The target was a DUF3303 domain-containing protein from an Acidimicrobiia bacterium.

Target sequence: MAETTEFLIVAPILPGKREAWHRMMREVTGPRYEEWADHHRRMGVSREVVWEQRLPGMDLAIVAIDGVDPEAILDKMTVSDHPFDIWFRDTIVSVTGYLETAPDEIPAPTLVGKFEARTQQ

Starting binder sequence: SRSVKLSVFGVTFPYQPDRPNPALQVDPDGRVLVFNKRGRLVFRSADAEQGRALLAAIDRAIEAMR

Here is the predicted structure of the unmutated complex.
Amino acid sequence: MAETTEFLIVAPILPGKREAWHRMMREVTGPRYEEWADHHRRMGVSREVVWEQRLPGMDLAIVAIDGVDPEAILDKMTVSDHPFDIWFRDTIVSVTGYLETAPDEIPAPTLVGKFEARTQQ
Amino acid sequence: SRSVKLSVFGVTFPYQPDRPNPALQVDPDGRVLVFNKRGRLVFRSADAEQGRALLAAIDRAIEAMR
């Protein structure tokens, strides 16, 4: 019997997108549930749990996925041309920015000083 | 064995509670930093309070998965 792997996704709910996030979740858990269930079957997802967590100054979408190869699910969603998957992926990107890299205008930290008291260098 | 992978703000890495996570660090001010595989900063928490809350939320979610 194949072992499942747990995959936890943490993404921000972007400023101004909280209502759009709730609308997306209402759609997939309500009128579009059968499409959402079919999406899971096609991706090899056996369980998905979604939480919303309020933090100081930001909100998070936290998604737990179980399946045969949950990490490959992200690749499959990226390349899928299924109409539901296109809508779902585009909406996820719109409300969270998930699957995007940070903008190049936010640079990595630059080391500007260091002290080491030991001689292990 | 049981394995958990994290994807935090688009950066994927294995959950290894016994080891430092190069992708998920805390700076001297207590802020949480997320670095991508190229070493670029993709997230910095607004302050230490937001950083602690973020780490706690991740820990709680992992416990809830068990």

All structures and outcomes below reflect how a computational model saw the interface, and none was measured in a laboratory.

The first variant was K5Y+L6E+S7W+L54I. In the binder's first strand, Lys5 and Ser7 made backbone hydrogen bonds with the target strand spanning Glu6 to Val10, and their side chains bonded to target Glu71 and Tyr98, respectively. Binder Leu6 touched target Leu8, and Leu54, in the helix, touched target Leu55. Predicted affinity decreased sharply, and the binder could not be placed reliably. Added bulk and charge may have disrupted the strand pairing.

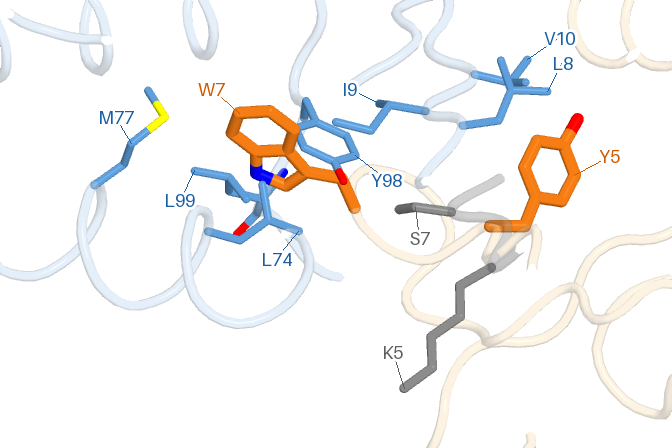
S7W and K5Y laid onto the earlier pose near target Ile9, Leu74 and Tyr98, with old side chains gray, new ones orange and target residues blue. Dashes in these pictures mark polar contacts in a single prediction; the text goes by what most predictions agree on, which may be fewer bonds.

V42I+E49K+I58Q changed Val42, which had no persistent target contact, and two helix residues: Glu49, against target Pro56, and Ile58, grazing target Leu8 and Val10. It ranked lower than the starting design. Lys49 still met Pro56, while Gln58 only skimmed Leu8. A polar amide may have suited that nonpolar patch poorly.

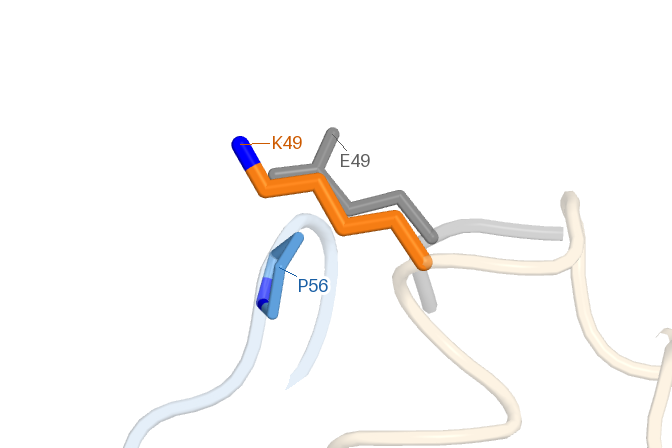
E49K beside target Pro56.

K5R+S7L+Q50E altered the binder's partners for target Glu71 and Tyr98, along with Gln50, which hydrogen-bonded to the backbone of target Pro56 and touched Met58. The combination was predicted to diminish binding. Arg5 kept the salt bridge, but Leu7 lost Tyr98 and Glu50 lost its bond to Pro56. Neither leucine nor charged glutamate has a side-chain hydrogen-bond donor, which may explain the decline.

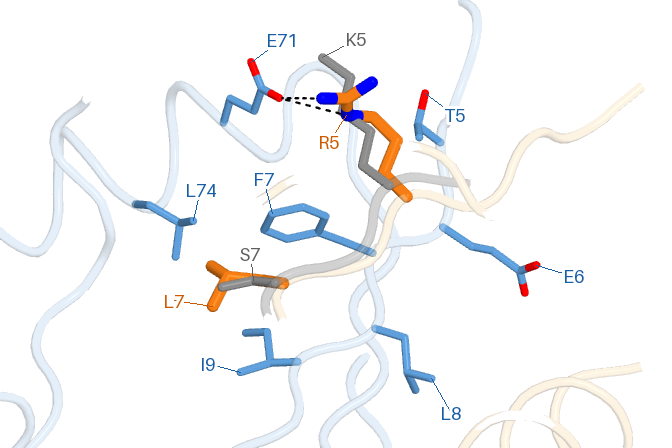
S7L and K5R near target Phe7, Ile9 and Glu71.

In F9I+F35L+Q50L+R60K, the replaced Phe9 had lain in a loop against target Val10, Ala11, Pro12 and Leu60. Binder Gln50 and Arg60 had hydrogen-bonded to target Pro56 and Gln53, while Phe35 had no regular partner. The variant ranked much lower. Ile9 kept its backbone bond to Val10 but packed only against Pro12, and the bonds from positions 50 and 60 vanished. Reduced nonpolar coverage and lost polar contacts probably both mattered.

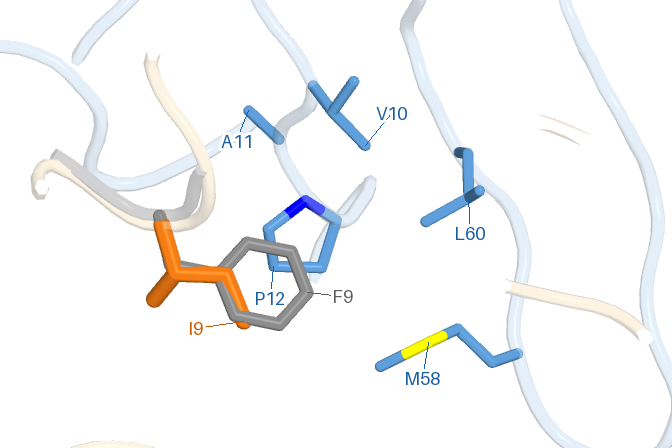
F9I among target Val10, Ala11, Pro12, Met58 and Leu60.

V42W+Q50N+A53W+L54V combined a change at the noncontacting Val42 with three in the helix, where Gln50, Ala53 and Leu54 met target Leu55, Pro56 and Met58. It was predicted to be strongly deleterious, and no dependable binding arrangement emerged. Tryptophan may have crowded the space held by alanine, while the shorter Asn50 and Val54 may have reached the target less well.

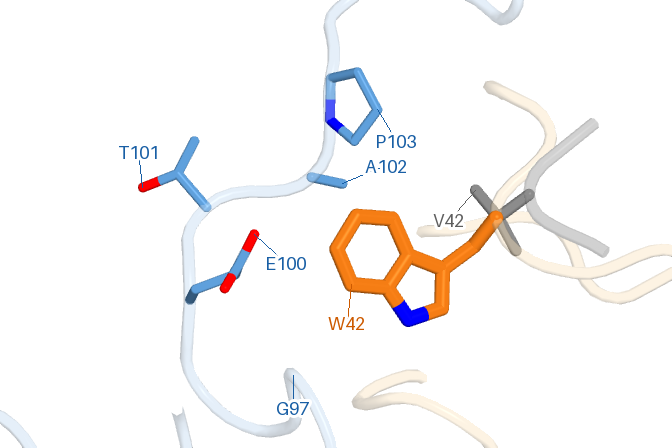
V42W near target Glu100, Thr101 and Pro103.

Next came S7N+F43W+A46E. Binder Ser7 had touched target Phe7 and Ile9 and bonded to Tyr98, Phe43 had rested against target Met58, and Ala46 had made no lasting contact. Predicted affinity increased, and all three substitutions entered the running best. Asn7 and Trp43 preserved their predecessors' contacts, Glu46 brushed target Pro56 and Gly57, and binder Phe9 now reached Met58. Fuller packing around that methionine may have helped, although no substitution was tested alone.

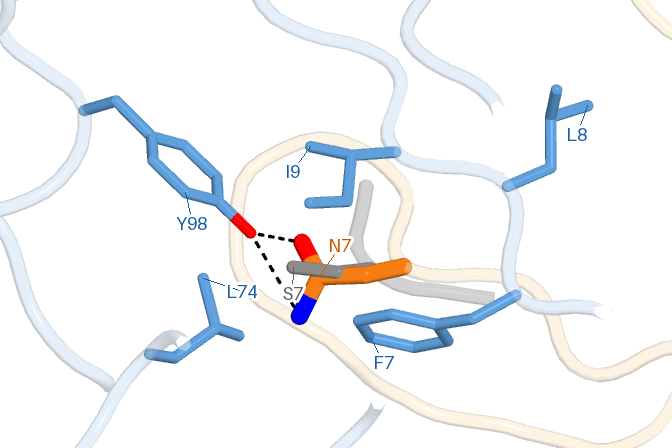
S7N near target Phe7, Ile9 and Tyr98.

F9I+E49A+I62Y+M65A replaced binder Phe9, in its nonpolar site, and Glu49, beside target Pro56. At the helix end, Ile62 had grazed target Leu8, and Met65 had covered target Glu6, Leu8 and Ala64. The variant was predicted to bind far more weakly than the running best, and its position on the target was uncertain. Shrinking both Phe9 and Met65 plausibly stripped packing from opposite ends of the paired strands.

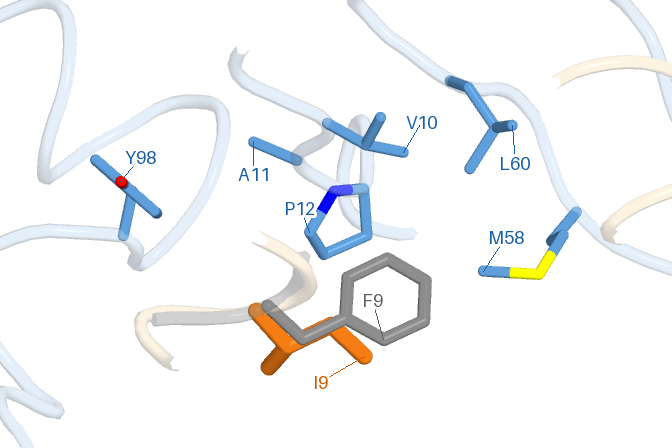
F9I laid onto the earlier pose near target Val10, Pro12 and Leu60.

Before R40W+V42W+L54V, binder Arg40 touched target Ala108, Val42 lightly met Ile106, and Leu54 lay against Leu55. These substitutions were predicted to diminish binding greatly. Both tryptophans made only glancing contact with the target's loop between Thr101 and Pro107, and Val54 still met Leu55. The large rings apparently found no pocket, but the contacts did not explain so large a loss.

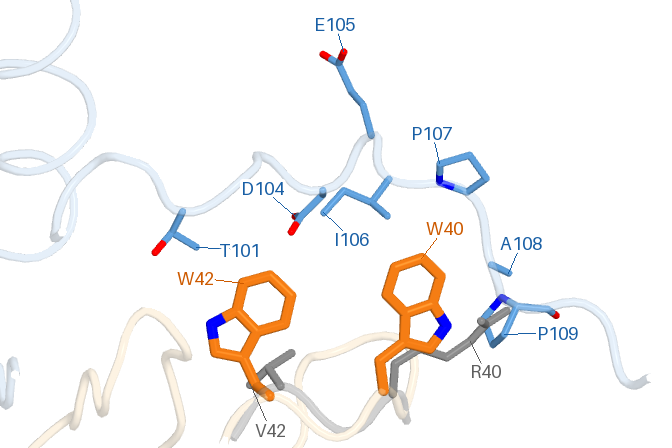
V42W and R40W near target Thr101, Ile106 and Pro107.

S1V+R38Y+V42A+L54F involved binder Arg38, salt-bridged to target Glu105, and Leu54, against target Leu55. Ser1 and Val42 had only skimmed the target. A large decrease in predicted affinity followed. Phe54 added contacts with target Val10 and Leu60, but the salt bridge disappeared and binder Phe9 lost target Met58. The new ring may have competed with Phe9 for the same nonpolar surface.

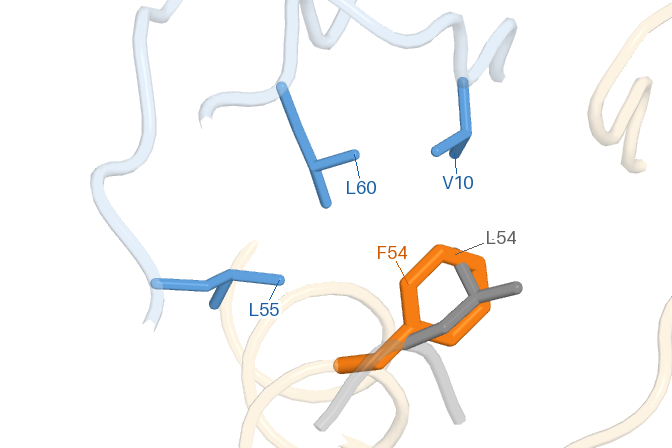
L54F beside target Val10, Leu55 and Leu60.

S3T+V8I+E49R changed Ser3, backbone-bonded to target Glu6, and Val8 and Glu49, which touched target Val10 and Pro56. The set was predicted to be neutral, and the running best stood. Ile8 and Arg49 kept their partners, whereas Thr3 disengaged and binder Asn7 lost target Tyr98. Those lost contacts may have been dispensable or offset, and position 49 seemed to tolerate either charge.

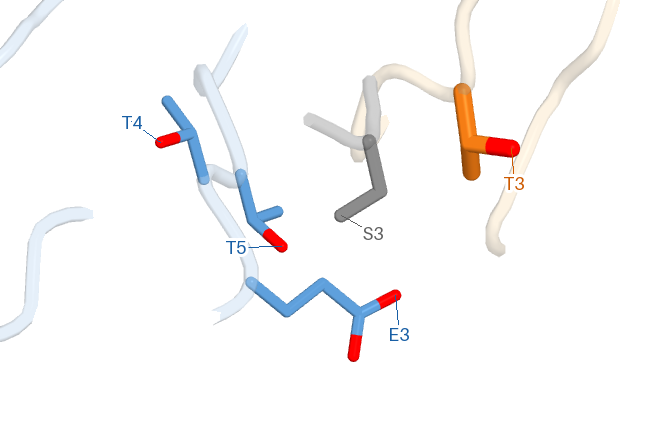
S3T near target Glu3, Thr4 and Thr5.

N7D+F9Y+A53Q modified the binder's partner for target Tyr98, the ring lying against target Val10, Met58 and Leu60, and the alanine beside target Pro56. It ranked far lower. Asp7 kept the contacts of asparagine and Gln53 added target Leu55, but Tyr9 packed only against Ala11 and Pro12. Its hydroxyl may have been unwelcome in the nonpolar site, and the charge of Asp7 could also have carried a cost.

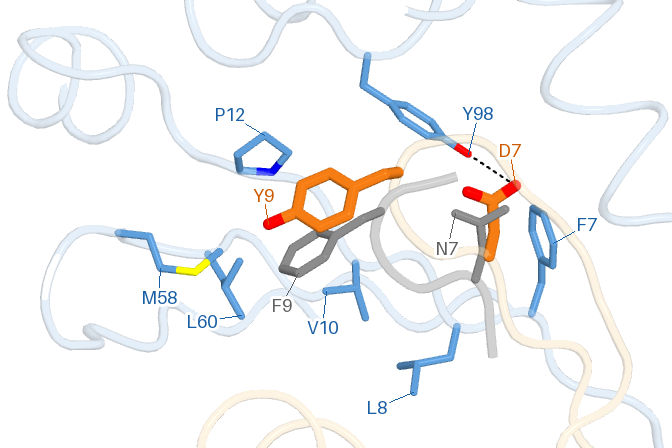
N7D and F9Y near target Val10, Pro12, Leu60 and Tyr98.

Of the residues replaced in V8L+P14D+Q16E+R19K, only Val8 consistently touched the target, at Val10. This variant was predicted to bind more tightly and became the running best. Binder Leu8 still met Val10, the other three stayed off the interface, and binder Ser3 and Lys5 lost their backbone bonds to target Glu6. A better fit of leucine or an effect on the binder's own fold was possible, but the contacts did not account for the gain.

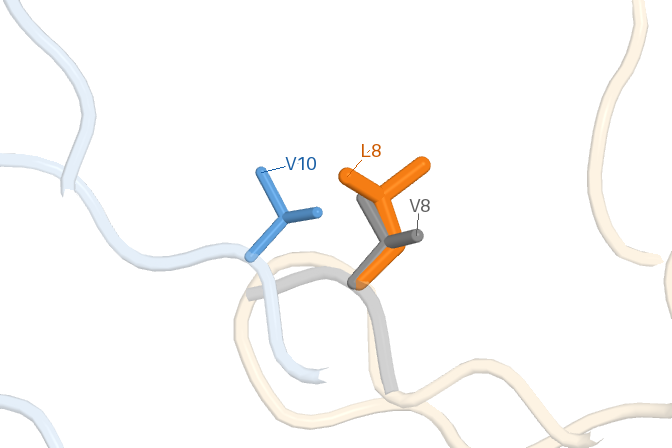
V8L beside target Val10.

N36L+L41I+R44W concerned peripheral residues, of which only Leu41 came near the target, brushing Ile106. Predicted affinity was essentially unchanged, and the substitutions were not kept. Leu36 grazed target Pro103, Ile41 met Pro109, and Trp44 found no partner. Small nonpolar contacts with this target loop seemed to add little.

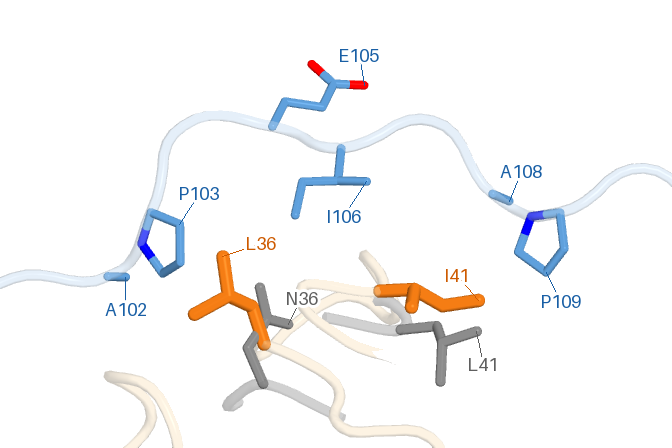
N36L and L41I near target Pro103, Ile106 and Pro109.

K5R+D47S+I62V revisited Lys5, which by then touched target Phe7 and Glu71 without forming a salt bridge. Binder Asp47 had no stable contact, and Ile62 grazed target Leu8. The combination was predicted to boost binding and was carried forward. Arg5 restored the salt bridge to Glu71, and binder Leu54 gained target Leu60, while Ser47 and Val62 left the contacts unchanged. Arginine's longer reach may have helped, although the same substitution had not rescued K5R+S7L+Q50E.

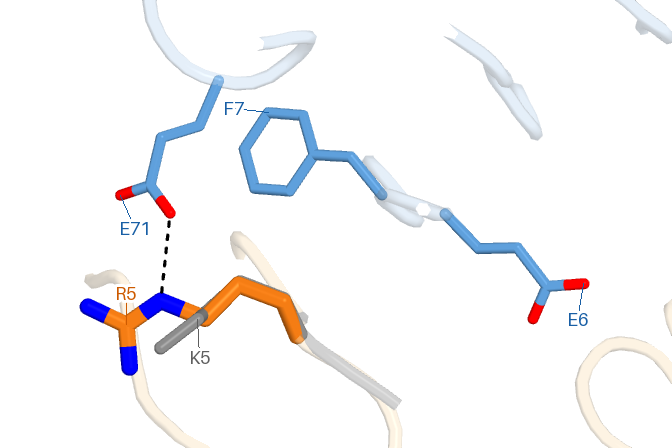
K5R near target Glu6, Phe7 and Glu71.

R5K+L6V+Q50M+A53L changed Arg5, paired with target Glu71, and Leu6, against target Leu8, together with Gln50 and Ala53 along the target's Leu55 to Met58 stretch. It was predicted to be deleterious. Val6 kept its contact, but Lys5 lacked the salt bridge, Met50 lacked the bond to Pro56, and Leu53 lost target Leu55. The result was consistent with a role for both polar interactions, without separating them.

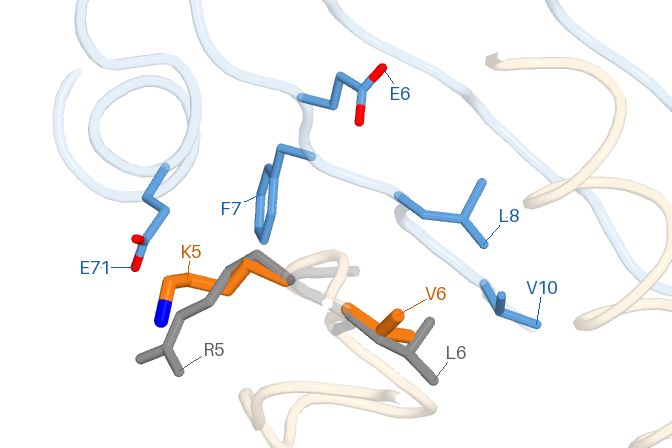
R5K and L6V near target Phe7, Leu8 and Glu71.

L8I+T12D+R40E+E49F replaced binder Leu8 and Glu49, which met target Val10 and Pro56. Thr12 had lightly touched target Phe7, Glu71 and Leu74, and Arg40 had skimmed Ile106. Predicted affinity decreased steeply. Ile8 and Phe49 retained their partners, but Asp12 sat close to the like-charged Glu71, and Glu40 drew away from the target. Repulsion at position 12 was a likely contributor, and Glu40 may also have been ill suited to the acidic target loop nearby.

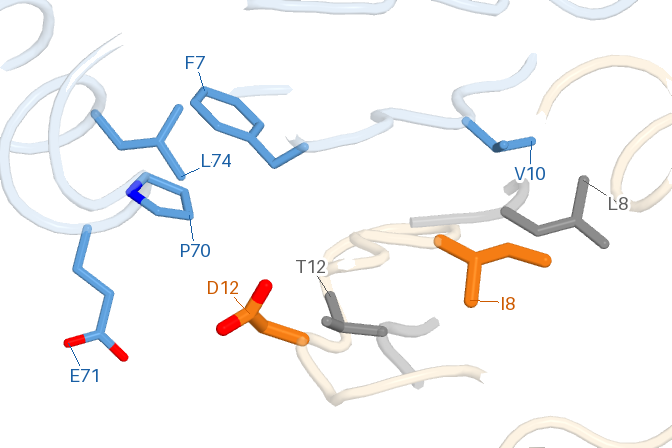
T12D and L8I near target Phe7, Val10, Glu71 and Leu74.

In G10R+R38Y+L54V+M65Y, the outgoing Gly10 and Arg38 had grazed target Tyr98 and Asp104. Binder Leu54 had touched target Leu55 and Leu60, and Met65 had covered target Glu6, Leu8 and Ala64. The variant ranked lower. Arg10 bonded to the backbone of target Gly97, and Tyr65 to target Arg47 and Asp66. However, target Leu8 lost binder residues 61 and 65, Val54 lost target Leu60, and binder Phe9 no longer packed against Val10. The new peripheral bonds apparently did not compensate for weaker central packing.

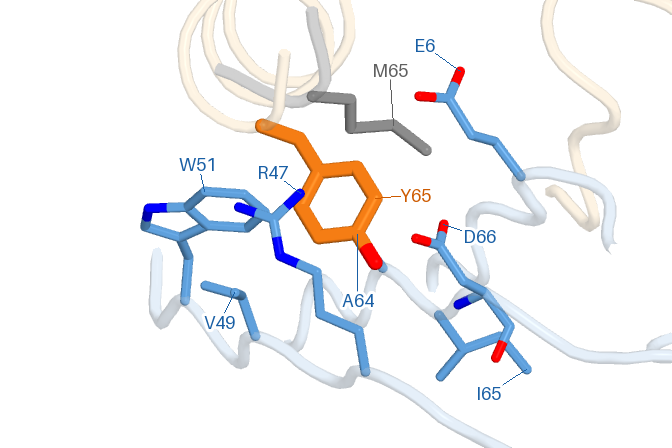
M65Y near target Glu6, Arg47, Trp51 and Asp66.

The best design overall was therefore the running best established by K5R+D47S+I62V, which also carried S7N+F43W+A46E and V8L+P14D+Q16E+R19K. It ranked far higher than the starting design, and its interface was predicted with confidence.

Final binder sequence: SRSVRLNLFGVTFDYEPDKPNPALQVDPDGRVLVFNKRGRLVWRSESAEQGRALLAAIDRAVEAMR

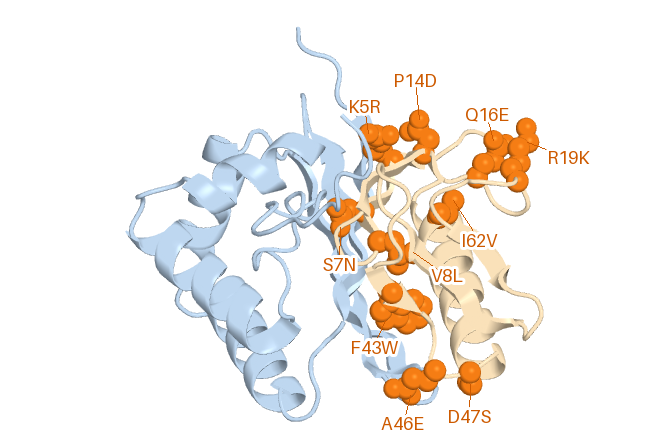
The whole final complex, with the target pale blue, the binder pale orange and side chains that differ from the start shown as orange spheres.

The predictions favored a binder strand paired with the backbone of target Leu8 and Val10. Along it, they favored arginine at position 5 for target Glu71, leucines at 6 and 8 for target Leu8 and Val10, and a small, uncharged polar residue at 7, such as asparagine, near target Tyr98. Phenylalanine at 9 covered the nonpolar site formed by target Val10, Ala11, Pro12, Met58 and Leu60, with an aromatic residue at 43 also meeting Met58.

In the helix, the preferred designs kept Gln50 to bond with the backbone of target Pro56, the small Ala53 and nonpolar Leu54 against target Leu55, Arg60 for target Gln53, and Met65 over target Leu8. Every variant that replaced binder Phe9, Gln50, Ala53, Leu54 or Met65 ranked lower, though always with other substitutions present. The predictions also argued against an acidic residue near target Glu71, tryptophans at binder positions 40 and 42, and trading central nonpolar packing for extra contacts at the rim.